Engineer: The target is a bacterial RNA helicase, with this sequence: MRRTLKISLDFLAGPLRKDEFIDGETRTGIPVIDNDAALQALNDQICELYSSYYEFDSHDQACWSNEEQERADKPLMLELLGRLNARIAELSDGSFAVDDQETPRVEAL

The starting nanobody is: EVQLLESGGGEVQPGGSLRLSCAASGFSVSSFYMSWYRQAPGKQREWVSHIDKAGVTAYAESVKGRFTISRDNAKNTLYLQMSSLRAEDTAVYYCARFPSFTSGPLRVWGQGTLVTVKP

The two are predicted to dock like this:
């Protein structure tokens, strides 16, 4: 059974994810993915962009998402996710499957 | 203090060219992901162009082939070279510094520079 590389975002997490959670670990466990500097730079960029949509105005208040900014960024996020997926495809040797949960979510914005 | 100051806007005829500048202070433009956005009257702000830390560029479909983003690290300045301008390009153009894990979650925006393409 091949391992699965998941693509999904949360605050300060993703888009490249393991198929199971390991506390405190951000690596996917797939060496060709984890060791590629260009892919890791894209991963960080996408994570930073997505995390910028969360806004906080007090320690006692719930945070909220800046939906207007995320919609304004839709073409940029799709471009970055496209580059991420293209690089993954260049690195793939068939040893893992890709489950991209994020591109469809962004397309529906 | 982190600041972005755009300049180079003005009135231009269709088919004309302009170069916008974004002078940055308080940080190095090469250390952040930098972008141009624009907002036309009555419309939502839209992404125009992006340059990453390695200098890799991207463009919105509506401006590909007409606009070029660049930076001059010695002058700490981001540029947008605009060519073949159309009435639809009329907008206030904003420079933005994207956040990083160490800078906090907020983007830094400039005040904007107006580009008017006369009909």
């Amino acid at each position: 059974m091949r391992r699965t590389l998941k693509i999904s975002l949360d605050f300060l997490a993703g888009p490249l994810r393991k198929d199971e959670f390991i506390d405190g670990e951000t690596r996917t466990g797939i060496p060709v993915i984890d060791n590629d500097a260009a892919l890791q730079a894209l991963n960080d960029q996408i994570c930073e962009l997505y995390s910028s949509y969360y806004e906080f105005d007090s320690h006692d208040q719930a945070c909220w998402s800046n939906e207007e900014q995320e919609r304004a960024d839709k073409p940029l996020m799709l471009e970055l996710l496209g580059r991420l997926n293209a690089r993954i495809a260049e690195l793939s040797d068939g040893s893992f499957a890709v489950d991209d949960q994020e591109t469809p979510r962004v397309e529906a914005l | 203090e982190v600041q972005l100051l755009e300049s180079g806007g003005g009135e231009v005829q269709p088919g004309g060219s302009l170069r916008l500048s974004c002078a940055a202070s308080g940080f190095s433009v090469s250390s952040f992901y930098m972008s141009w956005y624009r907002q036309a009257p009555g419309k939502q702000r839209e992404w125009v162009s992006h340059i990453d830390k390695a200098g890799v560029t991207a463009y919105a479909e509506s401006v590909k082939g007409r606009f070029t983003i660049s930076r001059d690290n010695a002058k700490n300045t981001l540029y947008l070279q605009m060519s073949s301008l159309r009435a639809e390009d009329t907008a206030v153009y904003y420079c933005a510094r994207f956040p990083s894990f160490t800078s906090g979650p907020l983007r830094v925006w400039g005040q904007g520079t107006l580009v008017t393409v006369k009909p």

Analyst: Every structure and binding effect here is a computed best guess, not a measurement.

Engineer: Numbering each chain sequentially, binder Tyr33 rests on target Gln45, while Phe101 meets target Leu12, Cys47 and Glu48, its backbone hydrogen-bonding to that glutamate. Do Y33L and F101W damage predicted binding?

Analyst: They do; predicted binding suffers, so the starting design stays. The variant cannot be placed reliably, leaving no contacts to explain the loss.

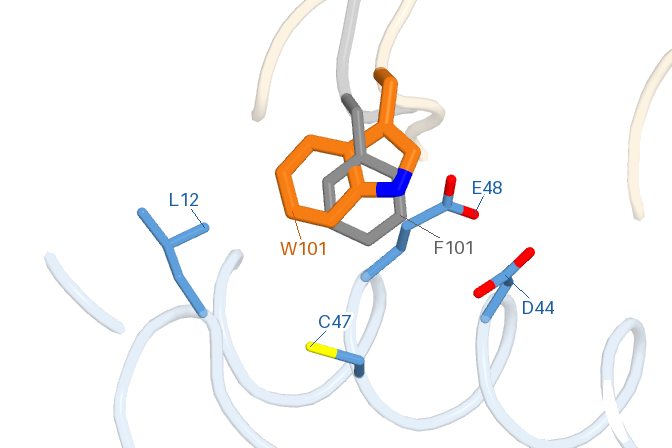
F101W beside target Leu12, Asp44, Cys47 and Glu48, with the old side chain gray, the new one orange and target residues blue. In every panel, a dashed line is a polar contact in that particular model; the text counts only contacts that most of the models share.

Engineer: In CDR2, binder His50 hydrogen-bonds to target Gln45 and touches Leu76, and Thr57's backbone bonds to target Arg83. How does H50Y with T57A stack up against the start?

Analyst: Far ahead in predicted binding, and both mutations carry forward. Tyr50 lies against target Leu76, Glu79 and Leu80 and hydrogen-bonds to Arg83, while Ala57 makes no lasting contact. The larger ring may cover the helix's leucines better, but either mutation could supply the gain.

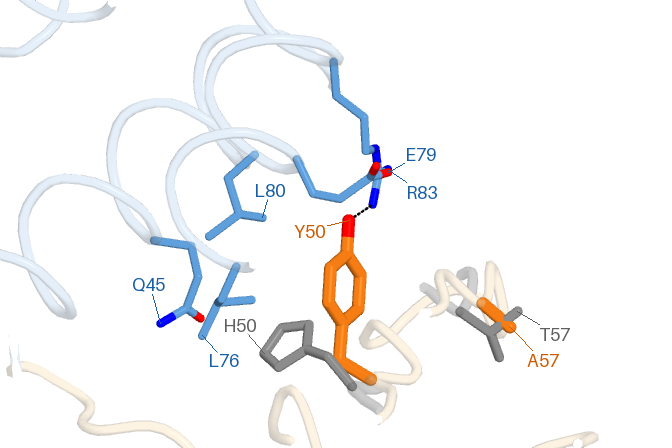
H50Y and T57A near target Gln45, Leu76, Glu79, Leu80 and Arg83.

Engineer: In CDR3, Phe98 now contacts target Gln45 and Leu76. Binder Pro99 touches target Ser52 and bonds through its backbone to Gln45, and Pro105 grazes that serine. Is weaker binding expected from F98I, P99Q and P105Y?

Analyst: Yes, weaker binding is predicted. Ile98 only brushes target Leu49 and Ser52, Gln99 keeps the serine contact, and Tyr105 has no steady partner. The binder shifts, gaining hydrogen bonds to target Gln45 and Gln69 but losing Phe101's packing against Cys47 and Glu48. The new bonds may not repay the lost aromatic packing.

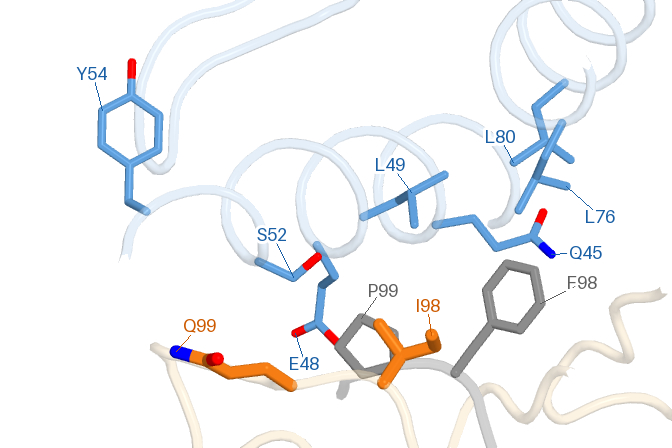
P99Q and F98I near target Gln45, Leu49, Ser52 and Leu76.

Engineer: Binder Tyr33 and Pro99 both engage target Gln45, and Ser100 skims target Glu48. Do Y33T, P99N and S100G give better computed affinity than the best design so far?

Analyst: No, far poorer predicted affinity, with no dependable bound arrangement. Losing proline and adding glycine could make CDR3 too flexible, though the missing tyrosine ring may also matter.

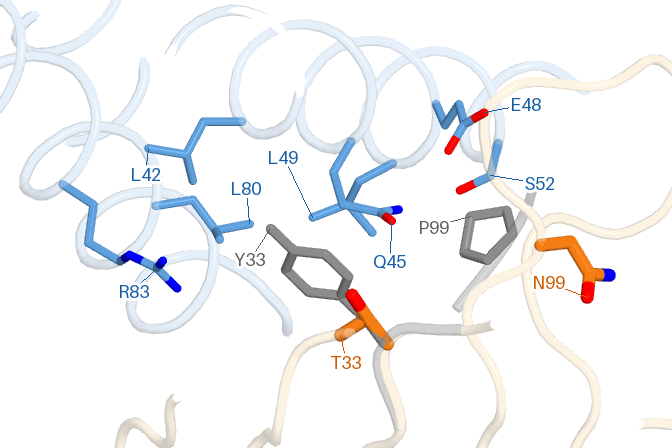
P99N and Y33T, laid onto the earlier design's pose, near target Gln45, Glu48, Leu49 and Ser52.

Engineer: Binder Tyr50 spans target Leu76, Glu79, Leu80 and Arg83, while Ser100 just reaches target Glu48. Assess whether Y50W with S100R is predicted to damage binding.

Analyst: It is; modelled binding suffers badly. Trp50 touches target Gln45 and both leucines but loses Glu79 and the Arg83 hydrogen bond, and Arg100 finds no stable partner. Tryptophan's bulk may fit poorly, or arginine may disturb the loop.

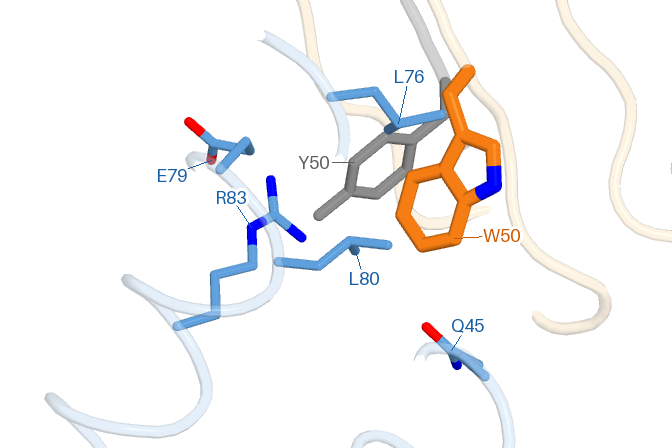
Y50W among target Gln45, Leu76, Glu79, Leu80 and Arg83.

Engineer: Binder Arg107 lies against target Gln69 and forms a salt bridge with Asp73, and Ser100 borders target Glu48. How does S100D with R107T compare with the best design so far?

Analyst: Far behind it in the predictions, with no trustworthy placement. Removing a positive charge and adding a negative one probably suits this acidic surface poorly.

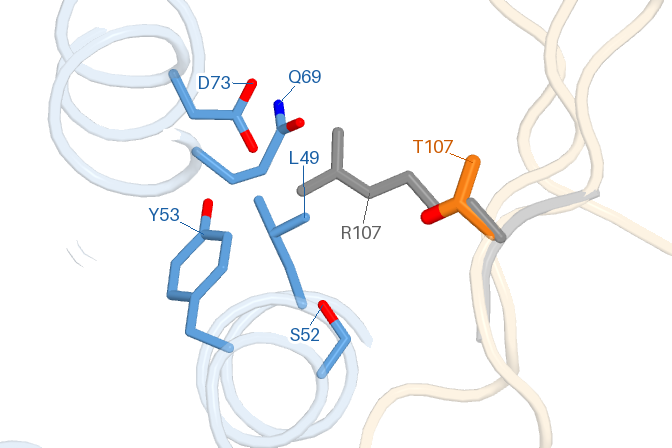
R107T, overlaid on the earlier design's pose, near target Ser52, Gln69 and Asp73.

Engineer: Binder Ala58 touches target Glu79, and Phe101 sits against target Leu12, Cys47 and Glu48. Is the variant with A58L and F101L expected to bind less well?

Analyst: Yes, weaker binding is expected. Leu58 reaches target Glu79, Leu80 and Arg83. Leu101 still touches target Leu12 and Glu48, but loses Cys47 and the backbone hydrogen bond. Those losses may outweigh the broader contact at 58.

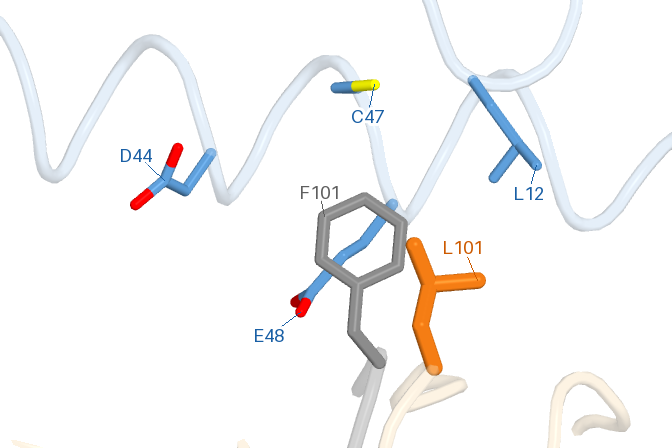
F101L beside target Leu12, Asp44, Cys47 and Glu48.

Engineer: A58V and P99K replace the binder's alanine against target Glu79 and its proline against Gln45 and Ser52. Do they improve predicted affinity?

Analyst: No, computed affinity is poorer. Val58 adds target Leu76, but Phe98 loses it, and Lys99 holds no steady contact. Binder Tyr33 and Leu106 pick up target Glu48 and Ser52, respectively. A positive charge without a partner may offer little, even on an acidic face.

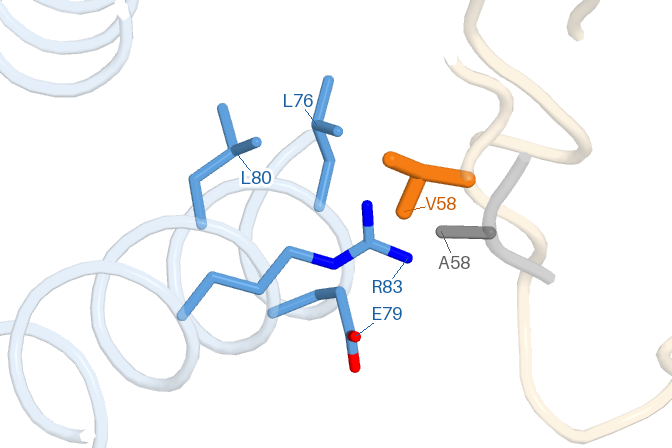
A58V facing target Leu76, Glu79, Leu80 and Arg83.

Engineer: Y33I and F101Y change the binder's ring on target Gln45 and its ring on Leu12, Cys47 and Glu48. Do they harm modelled binding?

Analyst: They do; predicted binding drops. Ile33 still meets target Gln45. Tyr101 keeps the backbone bond and touches target Phe11 and Leu12, but stops packing against Cys47 and Glu48. The hydroxyl may displace the ring, although its effect is not separable from isoleucine's.

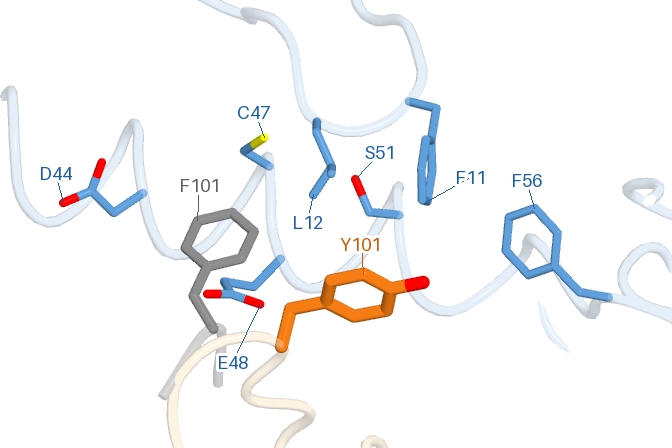
F101Y near target Phe11, Leu12, Cys47 and Glu48.

Engineer: F101H alters that same binder ring beside target Leu12, and R107F replaces the arginine paired with target Asp73. Where does this variant stand against the best design so far?

Analyst: Far behind on predicted binding, and its position is unresolved. Phenylalanine cannot form the salt bridge, and histidine is more polar than the ring it replaces, so both could contribute.

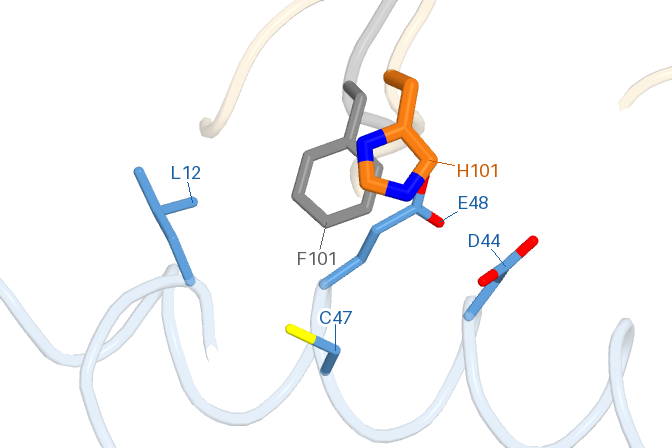
F101H, superimposed on the earlier design's pose, beside target Leu12, Cys47 and Glu48.

Engineer: Binder Phe98 contacts target Gln45 and Leu76. Is weaker binding predicted for F98Y, together with F101H by target Leu12 and R107G opposite Asp73?

Analyst: Yes, much weaker binding is predicted, and no reliable complex emerges. Glycine removes the charged side chain while both rings become more polar, plausibly costing electrostatic attraction and hydrophobic packing together.

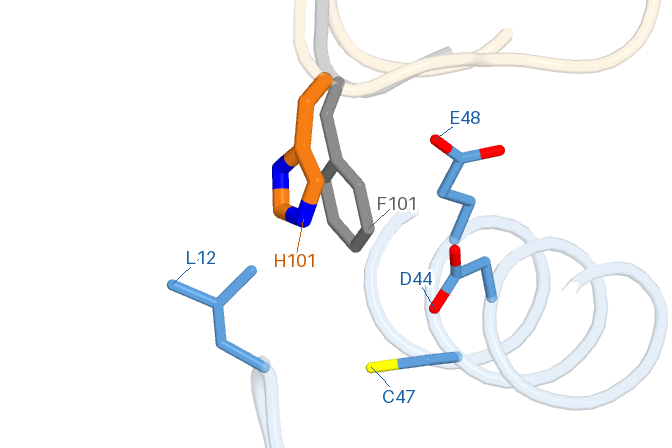
F101H, placed on the earlier design's pose, near target Leu12, Asp44, Cys47 and Glu48.

Engineer: Binder Tyr33 leans on target Gln45, and Arg107 on target Gln69 and Asp73. Does Y33D with R107A give better predicted affinity?

Analyst: No, far poorer modelled affinity, with the binding geometry uncertain. The binder again becomes more negative, which probably works against it near the target's carboxylates.

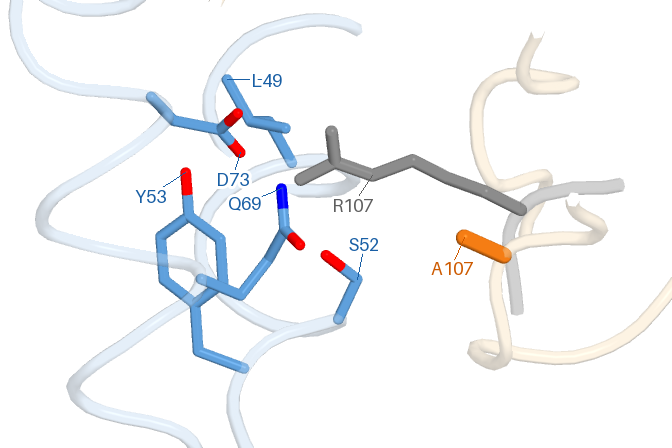
R107A near target Ser52, Tyr53, Gln69 and Asp73.

Engineer: Binder Val56 grazes target Arg83. Assess whether computed binding is hurt by V56D, combined with F98Y and F101L at the rings touching target Leu76 and Leu12.

Analyst: It is; predicted binding falls sharply. Without a credible placement, nothing shows Asp56 pairing with target Arg83. Disturbing both phenylalanines is a possible cause.

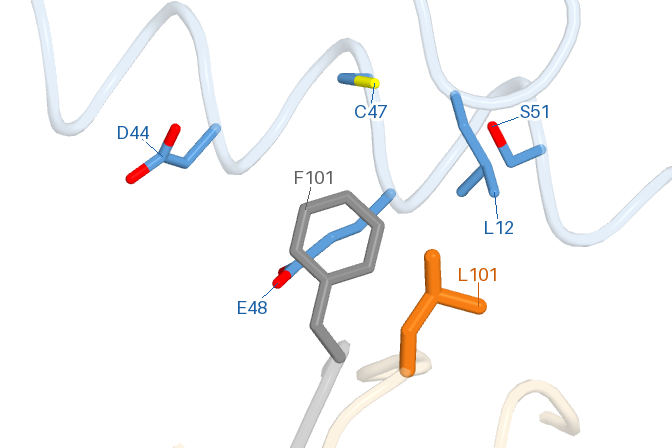
F101L near target Leu12, Cys47, Glu48 and Ser51.

Engineer: V56K changes the binder's valine near target Arg83, while F98N and P99R change two residues that meet target Gln45. How does this stack up against the best design so far?

Analyst: Far behind it in predicted binding, and the new contacts cannot be assigned. Extra positive charge apparently does not make up for losing an aromatic ring and altering the loop.

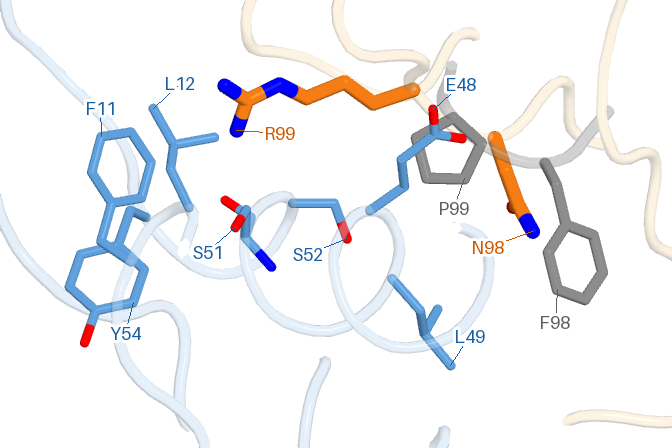
P99R and F98N near target Glu48, Leu49, Ser51 and Ser52.

Engineer: Binder Phe98 touches target Leu76, Ser100 brushes target Glu48, and Arg107 pairs with target Asp73. Are F98W, S100H and R107D predicted to weaken binding?

Analyst: Yes, much weaker binding is expected, with no convincing fit. Asp107 would put a negative charge near target Asp73, and the larger residues at 98 and 100 might add crowding.

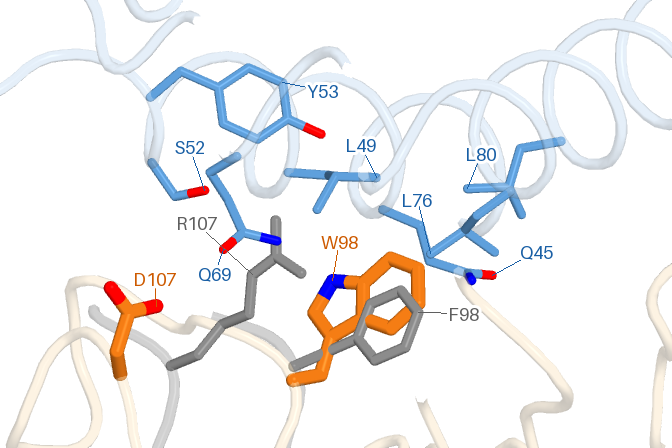
F98W and R107D near target Gln45, Leu49, Gln69 and Leu76.

Engineer: Y50V replaces the binder's ring over target Leu76 and Leu80, S100G its serine by Glu48, and R107K its partner for Asp73. Is modelled affinity better?

Analyst: No, predicted affinity is far poorer, and the bound orientation is unclear. Keeping the charge at 107 is not enough here, though the smaller valine or flexible glycine could be responsible as easily as lysine.

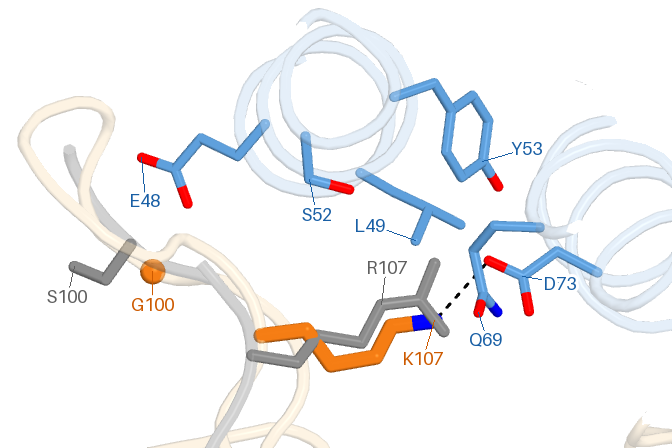
R107K and S100G near target Glu48, Ser52, Gln69 and Asp73.

Engineer: Binder Phe98 rests on target Gln45 and Leu76, and Phe101 on target Leu12, Cys47 and Glu48. Does F98Y with F101M damage predicted binding?

Analyst: It does; computed binding suffers greatly, and there are no reliable contacts to say why. Every F98Y variant so far fares badly, suggesting an unwelcome hydroxyl, but each also replaces Phe101.

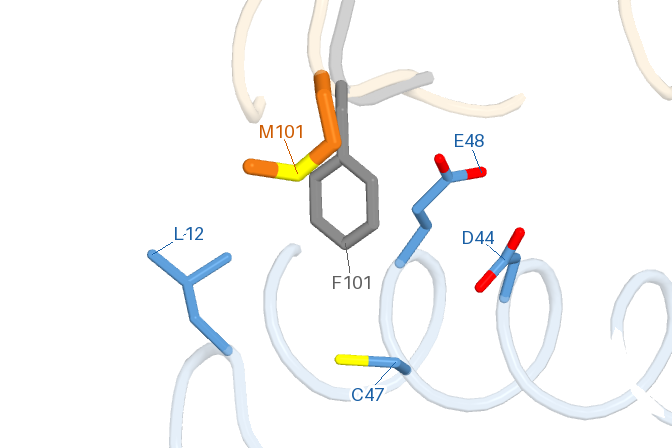
F101M beside target Leu12, Asp44, Cys47 and Glu48.

Engineer: Binder Tyr50 covers target Leu76, Glu79 and Leu80 and bonds to Arg83. Ala58 touches target Glu79, and Pro99 meets target Gln45 and Ser52. How do Y50H, A58L and P99S compare with the best design so far?

Analyst: Ahead of it in predicted binding, so all three carry forward. His50 hydrogen-bonds to target Gln45 and touches Leu76, Leu58 covers target Glu79, Leu80 and Arg83, and Ser99 grazes target Glu48. The binder shifts: Tyr33 gains target Asp44 and Glu48, and Ser100 settles against that glutamate. Meanwhile Phe98 leaves target Leu76, and Phe101 stops packing against Cys47 and Glu48.

Leucine seems to take over much of the surface tyrosine covers, letting histidine supply its hydrogen bond. But A58L also appears in a losing variant with F101L, so the credit belongs to the combination.

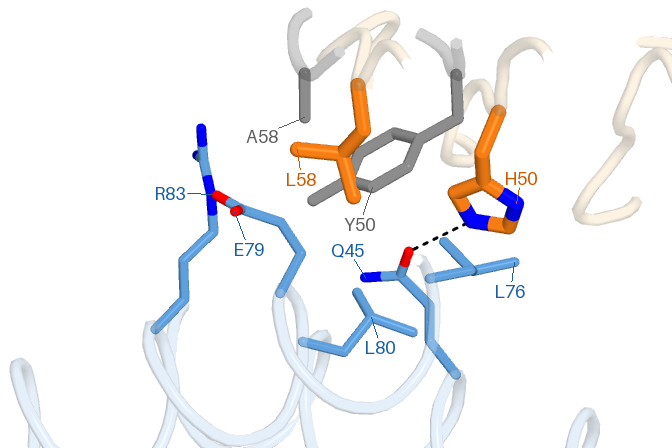
Y50H and A58L facing target Gln45, Leu76, Glu79, Leu80 and Arg83.

Engineer: Binder Tyr33 now hydrogen-bonds to the backbone of target Ala41 and lies along Asp44, Gln45 and Glu48, and Ser99 skims that glutamate. Would weaker binding be expected from Y33A with S99N?

Analyst: Yes, weaker binding is predicted. Ala33 has no lasting contact, and Asn99 still only brushes target Glu48. Binder Asp52 gains a hydrogen bond to target Gln45, while Leu106 loses target Ser51. The missing ring and hydroxyl are the likelier cause, though the mutations come together.

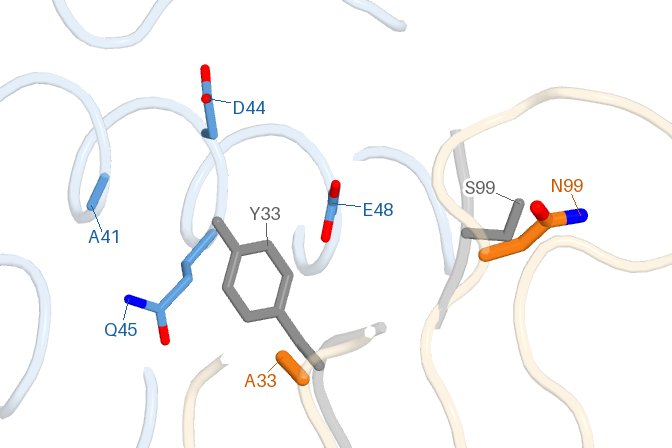
Y33A and S99N near target Ala41, Asp44, Gln45 and Glu48.

Engineer: Which design is best overall?

Analyst: The one carrying T57A, A58L and P99S, with histidine restored at 50. It is predicted to bind far better than the start, with a confidently modelled interface: EVQLLESGGGEVQPGGSLRLSCAASGFSVSSFYMSWYRQAPGKQREWVSHIDKAGVALYAESVKGRFTISRDNAKNTLYLQMSSLRAEDTAVYYCARFSSFTSGPLRVWGQGTLVTVKP

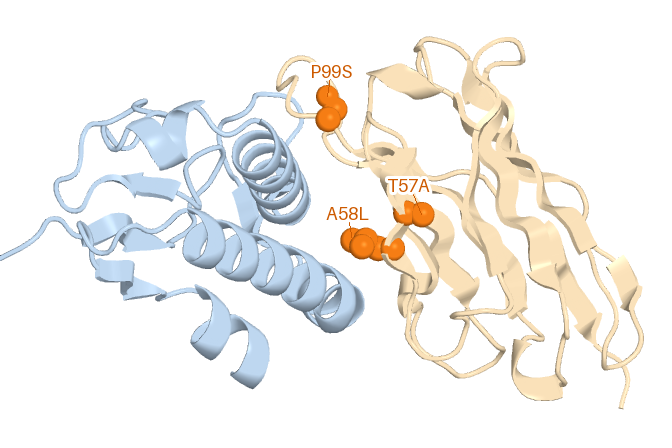
The final complex, with the target pale blue, the binder pale orange and side chains that differ from the start as orange spheres.

Engineer: What does this target want from a binder?

Analyst: The predictions favor aromatic and aliphatic side chains across its helices, with a few well-placed polar partners. Binder position 33 suits tyrosine, whose ring lies along target Asp44, Gln45 and Glu48 while its hydroxyl reaches Ala41. His50 bonds to target Gln45 and does best alongside Leu58, which covers target Glu79, Leu80 and Arg83, with small residues at 57, 99 and 100.

Target Asp73 takes a salt bridge from binder Arg107 and a hydrogen bond from framework Tyr37. Further packing comes from binder Trp47 on target Pro75 and Leu76, Phe98 on target Leu49, Leu106 on target Phe11, Ser51 and Ser52, and Trp109 on target Gln69.

The predictions disfavor making the binder more negative, adding unpartnered positive charges at 99 or 100, and replacing Tyr33, Phe98 or Arg107. Variants replacing Phe101 also all lose, although it is not a main contact in the final complex. Since every variant combines mutations, these preferences are better supported as combinations than as rules for single residues.